# Mutating a nanobody against tubulin-specific chaperone A

The target is tubulin-specific chaperone A from Debaryomycetaceae, possibly just one domain: MGPSPLQIKVNALKRLIKEEKLSKQEVAEQEQHINQMKANNADEYELKKQIQVLEESQRMVPEVTKKVAEYRQALKEFLDSYKGDEDVTEAKELL

The starting nanobody, numbered sequentially rather than by an antibody scheme: DVQLQASGGGSVQAGGSLRLSCVASQNIFDIDSMGWYRQVPGSQRERVALILGDLPLLAGSVEGRFTISRDNAKNSIYLQMNNLKPEDSAVYYCRAYKRRIYWGQGTQVTVSS

Predicted structure:
């Protein structure tokens, strides 16, 4: 048997929350990398390439945050009409 | 530990297509996320696409051109790359997250004008 509809939604939201944290960590790590390059007088062309990588990472963060909010709302709506007998404690803690 | 084997790279003219494959050594149902990063010499790896369960997330620069998918029965994810541009040339790495990040060996993609 596969996971229940409740468990699918809970697991999806948990994965998104983890990825949101990882996405923010990637931005922070790239910022540190760029700072080290500046301190080491890195080539201007190489620095511009790394700034473009930072900008892509920065754009991803609000995309993931938006997905977290969307999936959290979907879980809330699912729980408002839920009539099953599964334990909903973890799902409610994610709201 | 998760071992990842990427394949499917190659050379193609601009506007062409390639499909990358990544096979995991474990059941990918148990892996929190998988995806693709790319790297040109002298740069950090850049996120291209992730798949979180069945949810794909694409970088803005490839949205509409690339598609990420998974096949649980084959423990694999795929990156379909359409309408390729010279700017897409890079070594592509498969990435998995399970308690920590794991990387596959890269596969070279070269897009000529």
């Amino acid at each position: 048997m596969g996971p229940s509809p409740l468990q699918i939604k809970v697991n999806a939201l948990k994965r998104l929350i983890k990825e949101e944290k990882l996405s923010k960590q990637e931005v922070a790590e790239q910022e540190q990398h760029i700072n080290q390059m500046k301190a080491n007088n890195a080539d201007e062309y190489e620095l511009k390439k790394q700034i473009q990588v930072l900008e892509e990472s920065q754009r991803m963060v609000p995309e993931v945050t938006k997905k977290v909010a969307e999936y959290r709302q979907a879980l809330k709506e699912f729980l408002d009409s839920y009539k099953g007998d599964e334990d909903v404690t973890e799902a409610k803690e994610l709201l | 530990d998760v071992q990842l084997q990427a394949s499917g790279g190659g050379s193609v003219q601009a506007g062409g297509s390639l499909r990358l494959s990544c096979v995991a050594s474990q059941n990918i149902f148990d892996i929190d996320s998988m995806g693709w990063y790319r790297q040109v010499p002298g740069s950090q790896r850049e996120r291209v696409a992730l798949i979180l369960g069945d949810l794909p997330l694409l970088a803005g620069s490839v949205e509409g051109r690339f598609t990420i998918s998974r096949d649980n029965a084959k423990n694999s994810i795929y990156l379909q790359m359409n309408n390729l541009k010279p700017e897409d040339s890079a070594v592509y790495y498969c990435r998995a997250y399970k308690r920590r990040i794991y990387w596959g060996q890269g596969t070279q993609v070269t897009v000529s004008s």

Every structure here, and every gain, loss or lack of change, is a computed estimate rather than a measurement.

## 1. R95→N

The binder's R95, in CDR3, forms salt bridges with target residues E19 and E26. Swapping it for asparagine is expected to hurt, and the model finds no convincing docked arrangement. Asparagine is shorter and neutral, so it probably cannot replace the reach and positive charge that suit these glutamates.

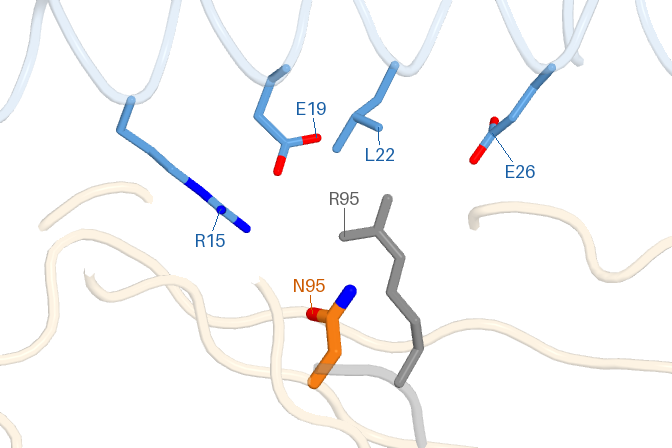
R95→N near target R15, E19, L22 and E26, with the old side chain gray, the new one orange and target residues blue. Only one of the repeated predictions is pictured each time, with dashes for its possible hydrogen bonds; a bond that most other predictions lack is treated as absent in the text.

## 2. D32→Q and L50→Y

In CDR1, D32 pairs with the target's K18, while L50 in CDR2 rests against the target's E19. The double mutant comes out behind the parent sequence in the prediction, with its placement uncertain. Glutamine gives up a complementary charge and tyrosine adds bulk, but either could be responsible.

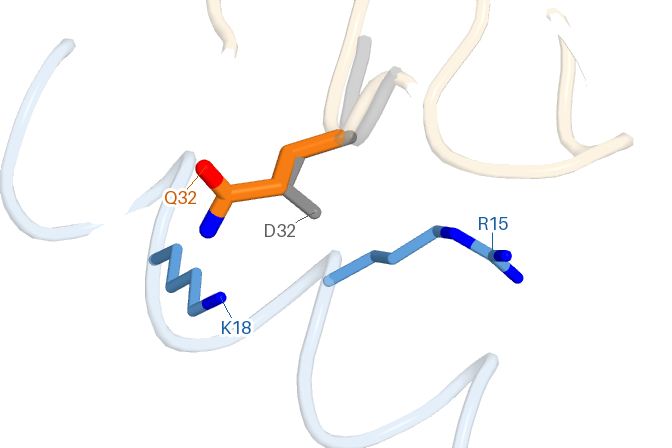
D32→Q beside target R15 and K18, with the variant overlaid on the parent's pose.

## 3. L52→H

CDR2 residue L52 lies against L16 and E19 on the target. With histidine here, the nanobody is less likely to bind, by the model, and has no reliable pose. A polar ring may be a poor substitute for an aliphatic side chain next to the target's leucine.

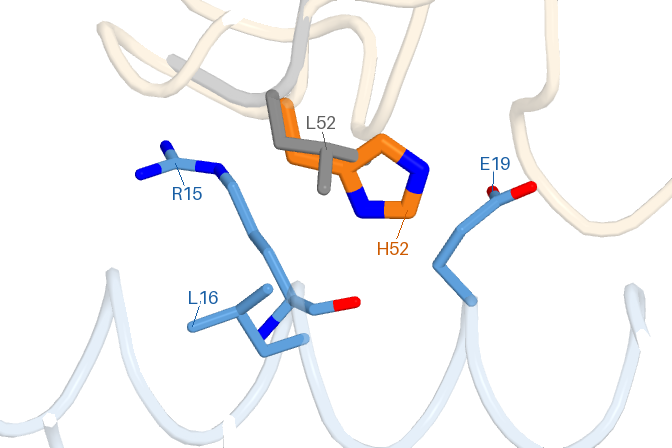
L52→H near target R15, L16 and E19, superimposed on the parent's pose.

## 4. S33→D

S33 in CDR1 only grazes the target's E19. Aspartate at this position is predicted to destabilize the complex severely, leaving no trustworthy binding geometry. The likely cause is repulsion between neighboring carboxylates. Even a residue that makes little contact can be tightly constrained by the charge across from it.

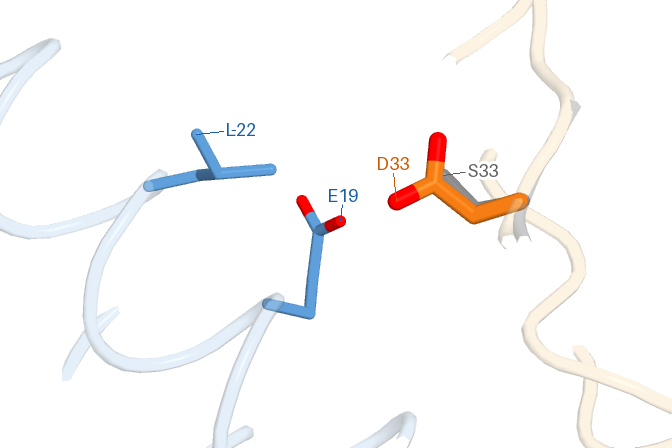
S33→D beside target E19 and L22, overlaid on the parent's pose.

## 5. D32→E and Y97→Q

This variant lengthens the acid that pairs with target K18 and replaces the CDR3 tyrosine lying against target L22. Together the mutations are expected to hurt, and the model cannot place the binder with confidence. Glutamate may misposition the charge, or glutamine may cover the leucine poorly; the pair cannot separate these explanations.

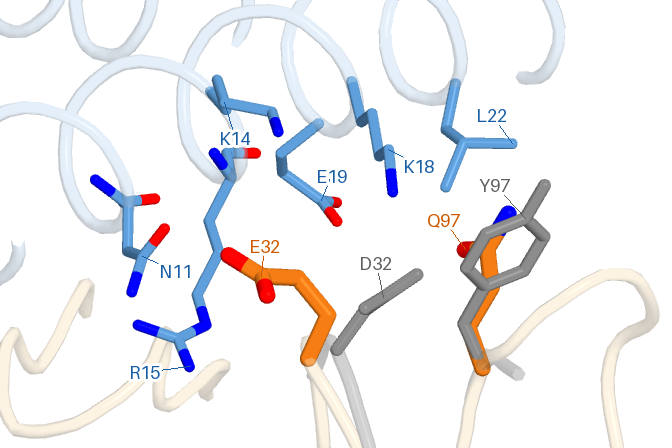
D32→E and Y97→Q near target R15, K18, E19 and L22, superimposed on the parent's pose.

## 6. L58→F and R95→S

L58 in CDR2 just brushes the target's M60, and R95 bridges the target's E19 and E26. The prediction puts this variant behind the parent sequence, without a dependable pose. Losing the arginine's charge is a plausible cause, given the asparagine result, although the phenylalanine may contribute.

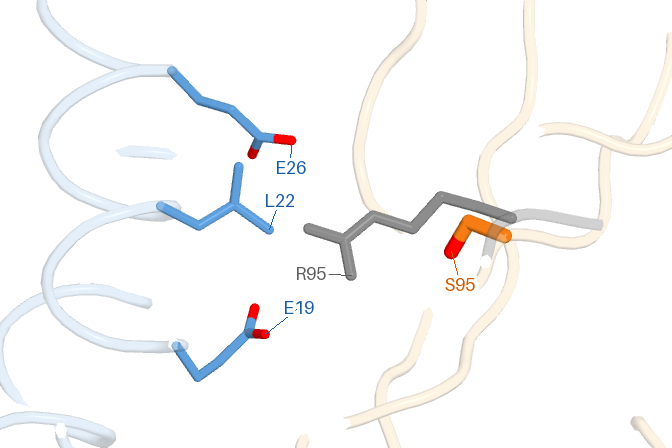
R95→S with target E19, L22 and E26.

## 7. L52→D

Here an acid replaces the binder leucine that contacts target L16 and E19. The model makes this variant much less likely to bind and settles on no clear pose. Aspartate presumably pays twice, by removing a nonpolar contact and by bringing negative charge close to E19.

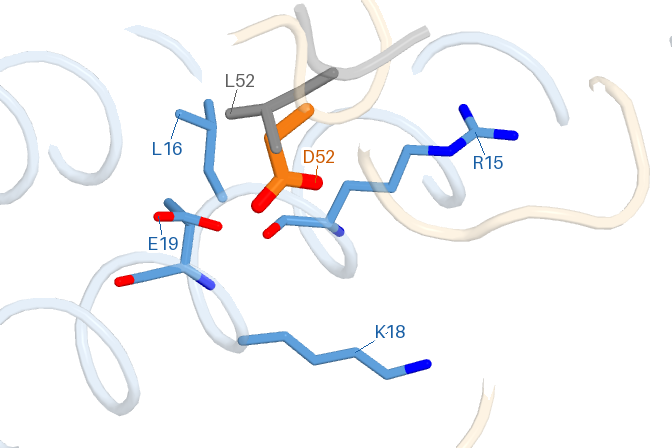
L52→D among target R15, L16, K18 and E19, overlaid on the parent's pose.

## 8. I31→L and L57→F

I31 in CDR1 has no consistent contact with the target, and L57 in CDR2 only skims the target's V64. The combination is predicted to stabilize the complex greatly, and it becomes the new parent sequence.

L31 still makes no consistent contact, but F57 now nestles against target L16, M60, V64 and K67. A broad aromatic ring suits this mostly nonpolar helical surface, including the hydrocarbon part of the lysine. That makes F57 the likelier source of the gain, though neither mutation is tested alone. The gain comes despite the binder's R95 losing its salt bridge to target E26.

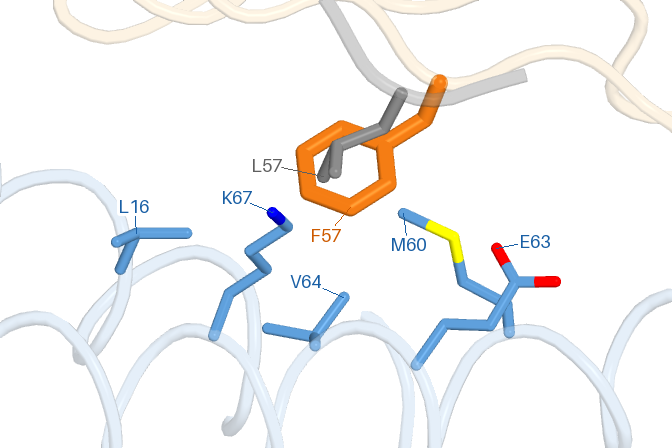
L57→F with target L16, M60, E63, V64 and K67.

## 9. L50→R

On the new parent, arginine replaces the CDR2 leucine resting against target E19. This is expected to hurt, so L50 stays.

The new contacts look attractive: R50 forms salt bridges with target E19 and E26, hydrogen-bonds to S23, and packs against E19 and M60. The binder's E63 also gains a salt bridge to target R59. However, binder R95 trades E19 for E26, and binder Q44 loses contact with target Q30. The two arginines may compete for the same acids, but the contacts do not clearly explain the outcome.

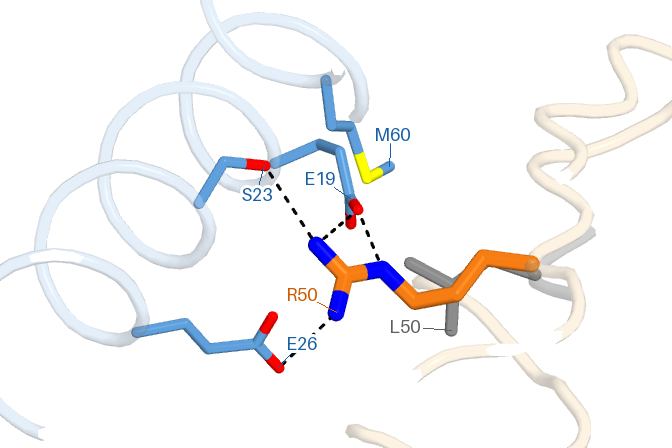
L50→R with target E19, S23, E26 and M60.

## 10. F57→L and L58→F

These mutations move the CDR2 phenylalanine along by one position. In the parent, F57 covers target L16, M60, V64 and K67, and the backbone of L58 hydrogen-bonds to target R59. The variant comes out far behind in the prediction.

L57 makes only glancing contact with target M60 and V64, and F58 merely brushes M60, without the backbone bond. Binder R47 gains a salt bridge to target E19 and a hydrogen bond to S23, evidently not enough to compensate. A ring at 58 seems unable to stand in for one at 57.

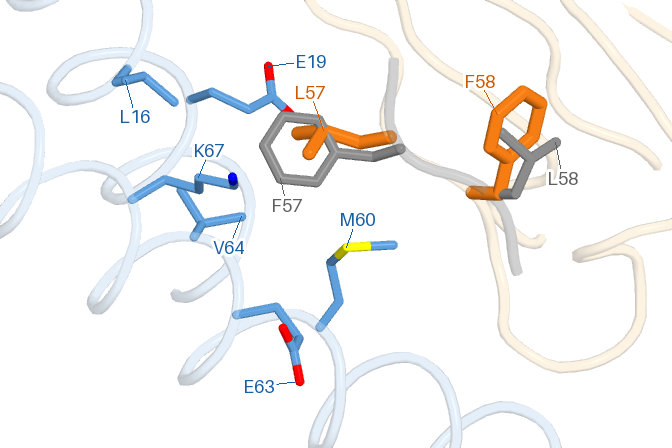
F57→L and L58→F near target L16, M60, V64 and K67.

## 11. L58→F and Y97→G

The binder's L58 has its backbone bond to target R59, while Y97 lies against target K18 and L22. Changing both is expected to hurt badly, and no credible pose emerges. Glycine removes the whole side chain and loosens the backbone, which could explain the loss, but F58 is not ruled out.

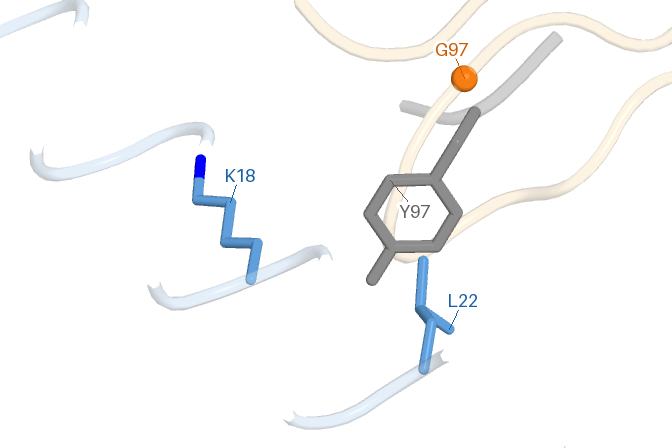
Y97→G beside target K18 and L22, superimposed on the parent's pose.

## 12. Y97→L

This time the tyrosine covering target K18 and L22 changes alone, to leucine. The mutation is predicted to destabilize the complex substantially.

L97 still touches both residues, and binder S33 even gains packing against target E19, so the contacts do not account for the drop. Perhaps tyrosine's broad face or its hydroxyl provides something that a smaller aliphatic group cannot.

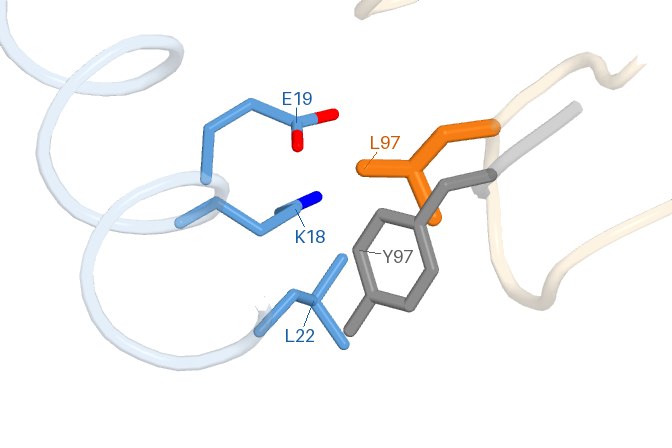
Y97→L with target K18, E19 and L22.

## 13. L52→R

In the current parent sequence, L52 sits against target R15, L16 and E19. An arginine there leaves the nanobody far less likely to bind, by the model, with no well-defined pose. Although it could in principle pair with E19, it probably crowds the site and puts positive charge next to R15.

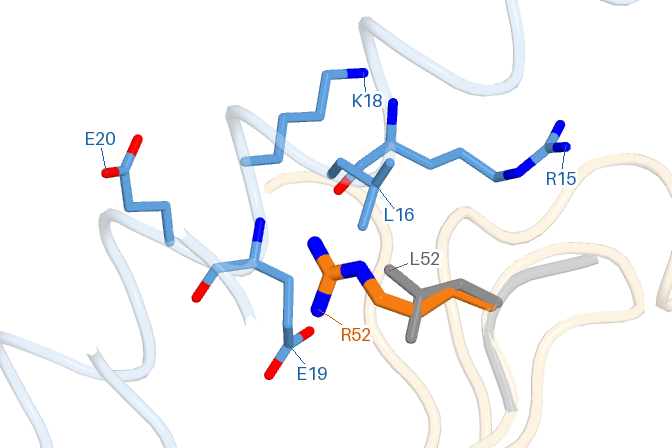
L52→R near target R15, L16 and E19, overlaid on the parent's pose.

## 14. L52→W

Tryptophan offers a large, mostly nonpolar surface in place of the leucine touching target R15, L16 and E19. It falls far behind the parent in the prediction, and its docking is uncertain. Hydrophobicity alone is apparently insufficient here, and the double ring is likely too big for the space.

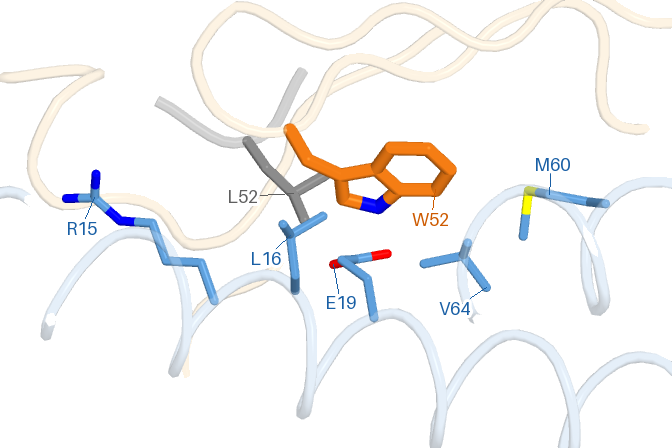
L52→W with target R15, L16, E19, M60 and V64.

## 15. F57→Y

This mutation adds one hydroxyl to the binder ring that covers target L16, M60, V64 and K67. It is expected to hurt a great deal.

Y57 keeps M60 and K67 but loses L16 and V64. Nearby, binder L52 loses target R15, and binder L55 loses target K67. The hydroxyl probably fits poorly against the nonpolar patch, displacing the ring and disturbing the rest of CDR2.

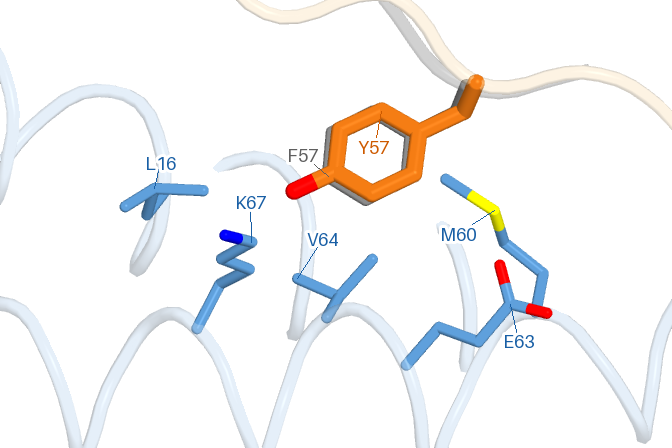
F57→Y with target L16, M60, E63, V64 and K67.

## 16. L55→E

L55 in CDR2 leans on the target's L16 and K67. Glutamate here is predicted to destabilize the complex sharply.

The binder adopts a different pose, in which E55 forms a salt bridge with target K18. That new ion pair is no sign of progress: the charge probably suits the original spot beside L16 too poorly for the old arrangement to hold.

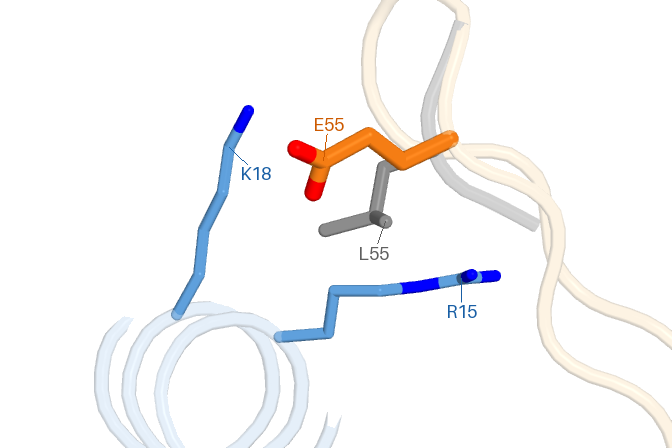
L55→E near target R15 and K18, with the parent overlaid on the variant's pose.

## 17. F57→S and Y97→L

Two binder aromatics change together: F57, which contacts target L16, M60, V64 and K67, and Y97, which contacts target K18 and L22. By the model, this variant is much less likely to bind and cannot be positioned reliably. Y97→L is already costly alone, and a small polar serine presumably leaves the patch under position 57 uncovered as well.

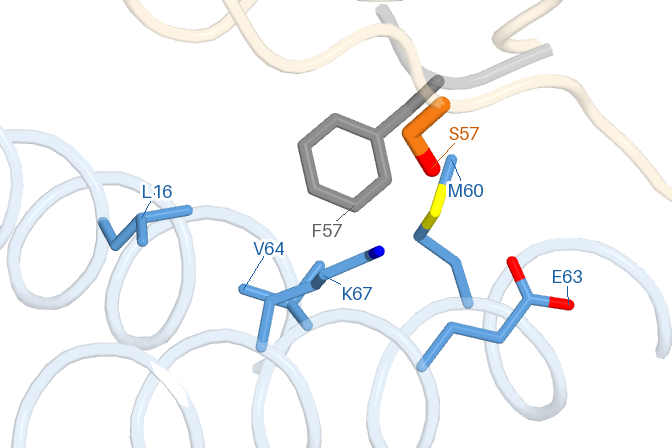
F57→S with target L16, M60, E63, V64 and K67.

## 18. L52→V

Valine trims one carbon from the binder side chain that meets target R15, L16 and E19. The variant comes out ahead in the prediction and takes over as the parent sequence.

V52 retains all three contacts, while CDR1 gains a hold on target R15: the backbones of F29 and L31 hydrogen-bond to it, and D32 forms a salt bridge. The shorter side chain may give R15 room to engage that loop. A preference for something compact and nonpolar would also explain the results for histidine, aspartate, arginine and tryptophan.

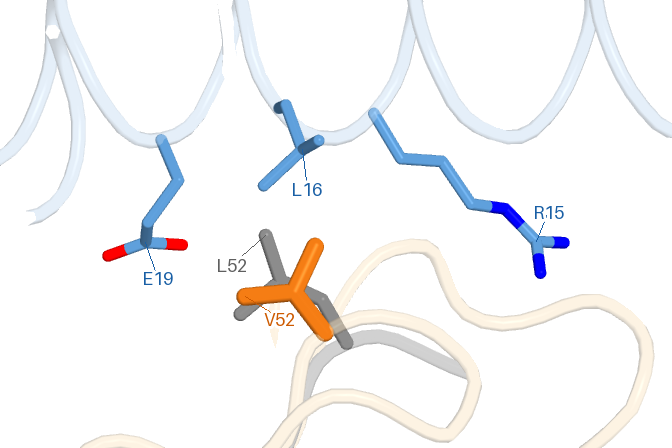
L52→V with target R15, L16 and E19.

## 19. D32→E and Y97→F

The binder's D32 now packs against target R15 and forms salt bridges with both R15 and K18, while Y97 covers target K18 and L22. These two conservative mutations together are expected to hurt considerably.

E32 makes only marginal contact with R15 and K18, whereas F97 keeps the tyrosine's partners. Binder L31 loses its backbone bond to R15, and binder R47 loses a hydrogen bond to the backbone of target E56 while gaining a salt bridge to E19. The longer acid probably upsets the CDR1 network, though the missing hydroxyl at 97 could also matter.

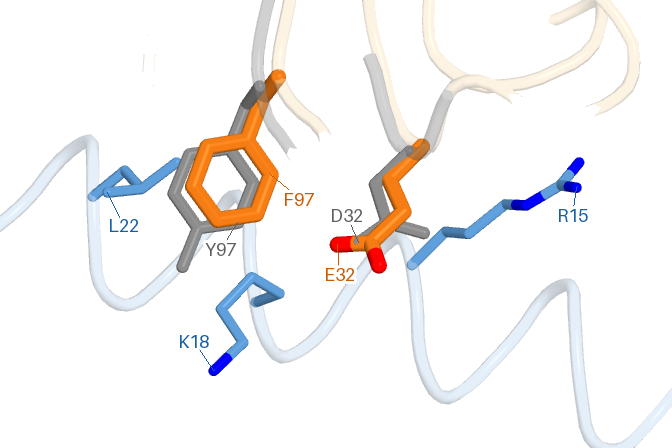
D32→E and Y97→F with target R15, K18 and L22.

## What this target wants from a binder

The best design overall is variant 18, which carries I31→L, L52→V and L57→F. It has a confidently modeled interface and is predicted to bind far better than the starting nanobody.

Its sequence: DVQLQASGGGSVQAGGSLRLSCVASQNIFDLDSMGWYRQVPGSQRERVALIVGDLPFLAGSVEGRFTISRDNAKNSIYLQMNNLKPEDSAVYYCRAYKRRIYWGQGTQVTVSS

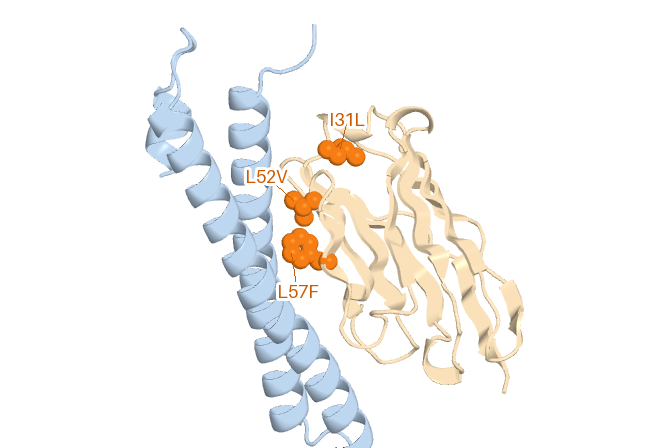
The final complex, with the target pale blue, the binder pale orange and side chains that differ from the start as orange spheres.

The predictions favor a nonpolar CDR2 of the right shape. Binder F57 covers target L16, M60, V64 and K67, with L55 alongside on L16, K67 and Y71. Position 52 does best with a compact valine, and position 50 prefers leucine to arginine. In CDR3, they favor keeping tyrosine at 97 over target K18 and L22.

Around this packing, they favor matched charges: the binder's short acid D32 against target R15 and K18, and binder R95 and neutral S33 against target E19. The framework adds contacts that no variant tests, including binder Y37 with target E26 and binder R47 with target E56 and M60.

The changes to avoid, according to the model, are acids at binder positions 33, 52 and 55, bulky or polar groups at 52, a hydroxyl on the ring at 57, and loss of the charge at 95. Extra salt bridges do not guarantee a better prediction, and here the gains come with changes from one nonpolar side chain to another.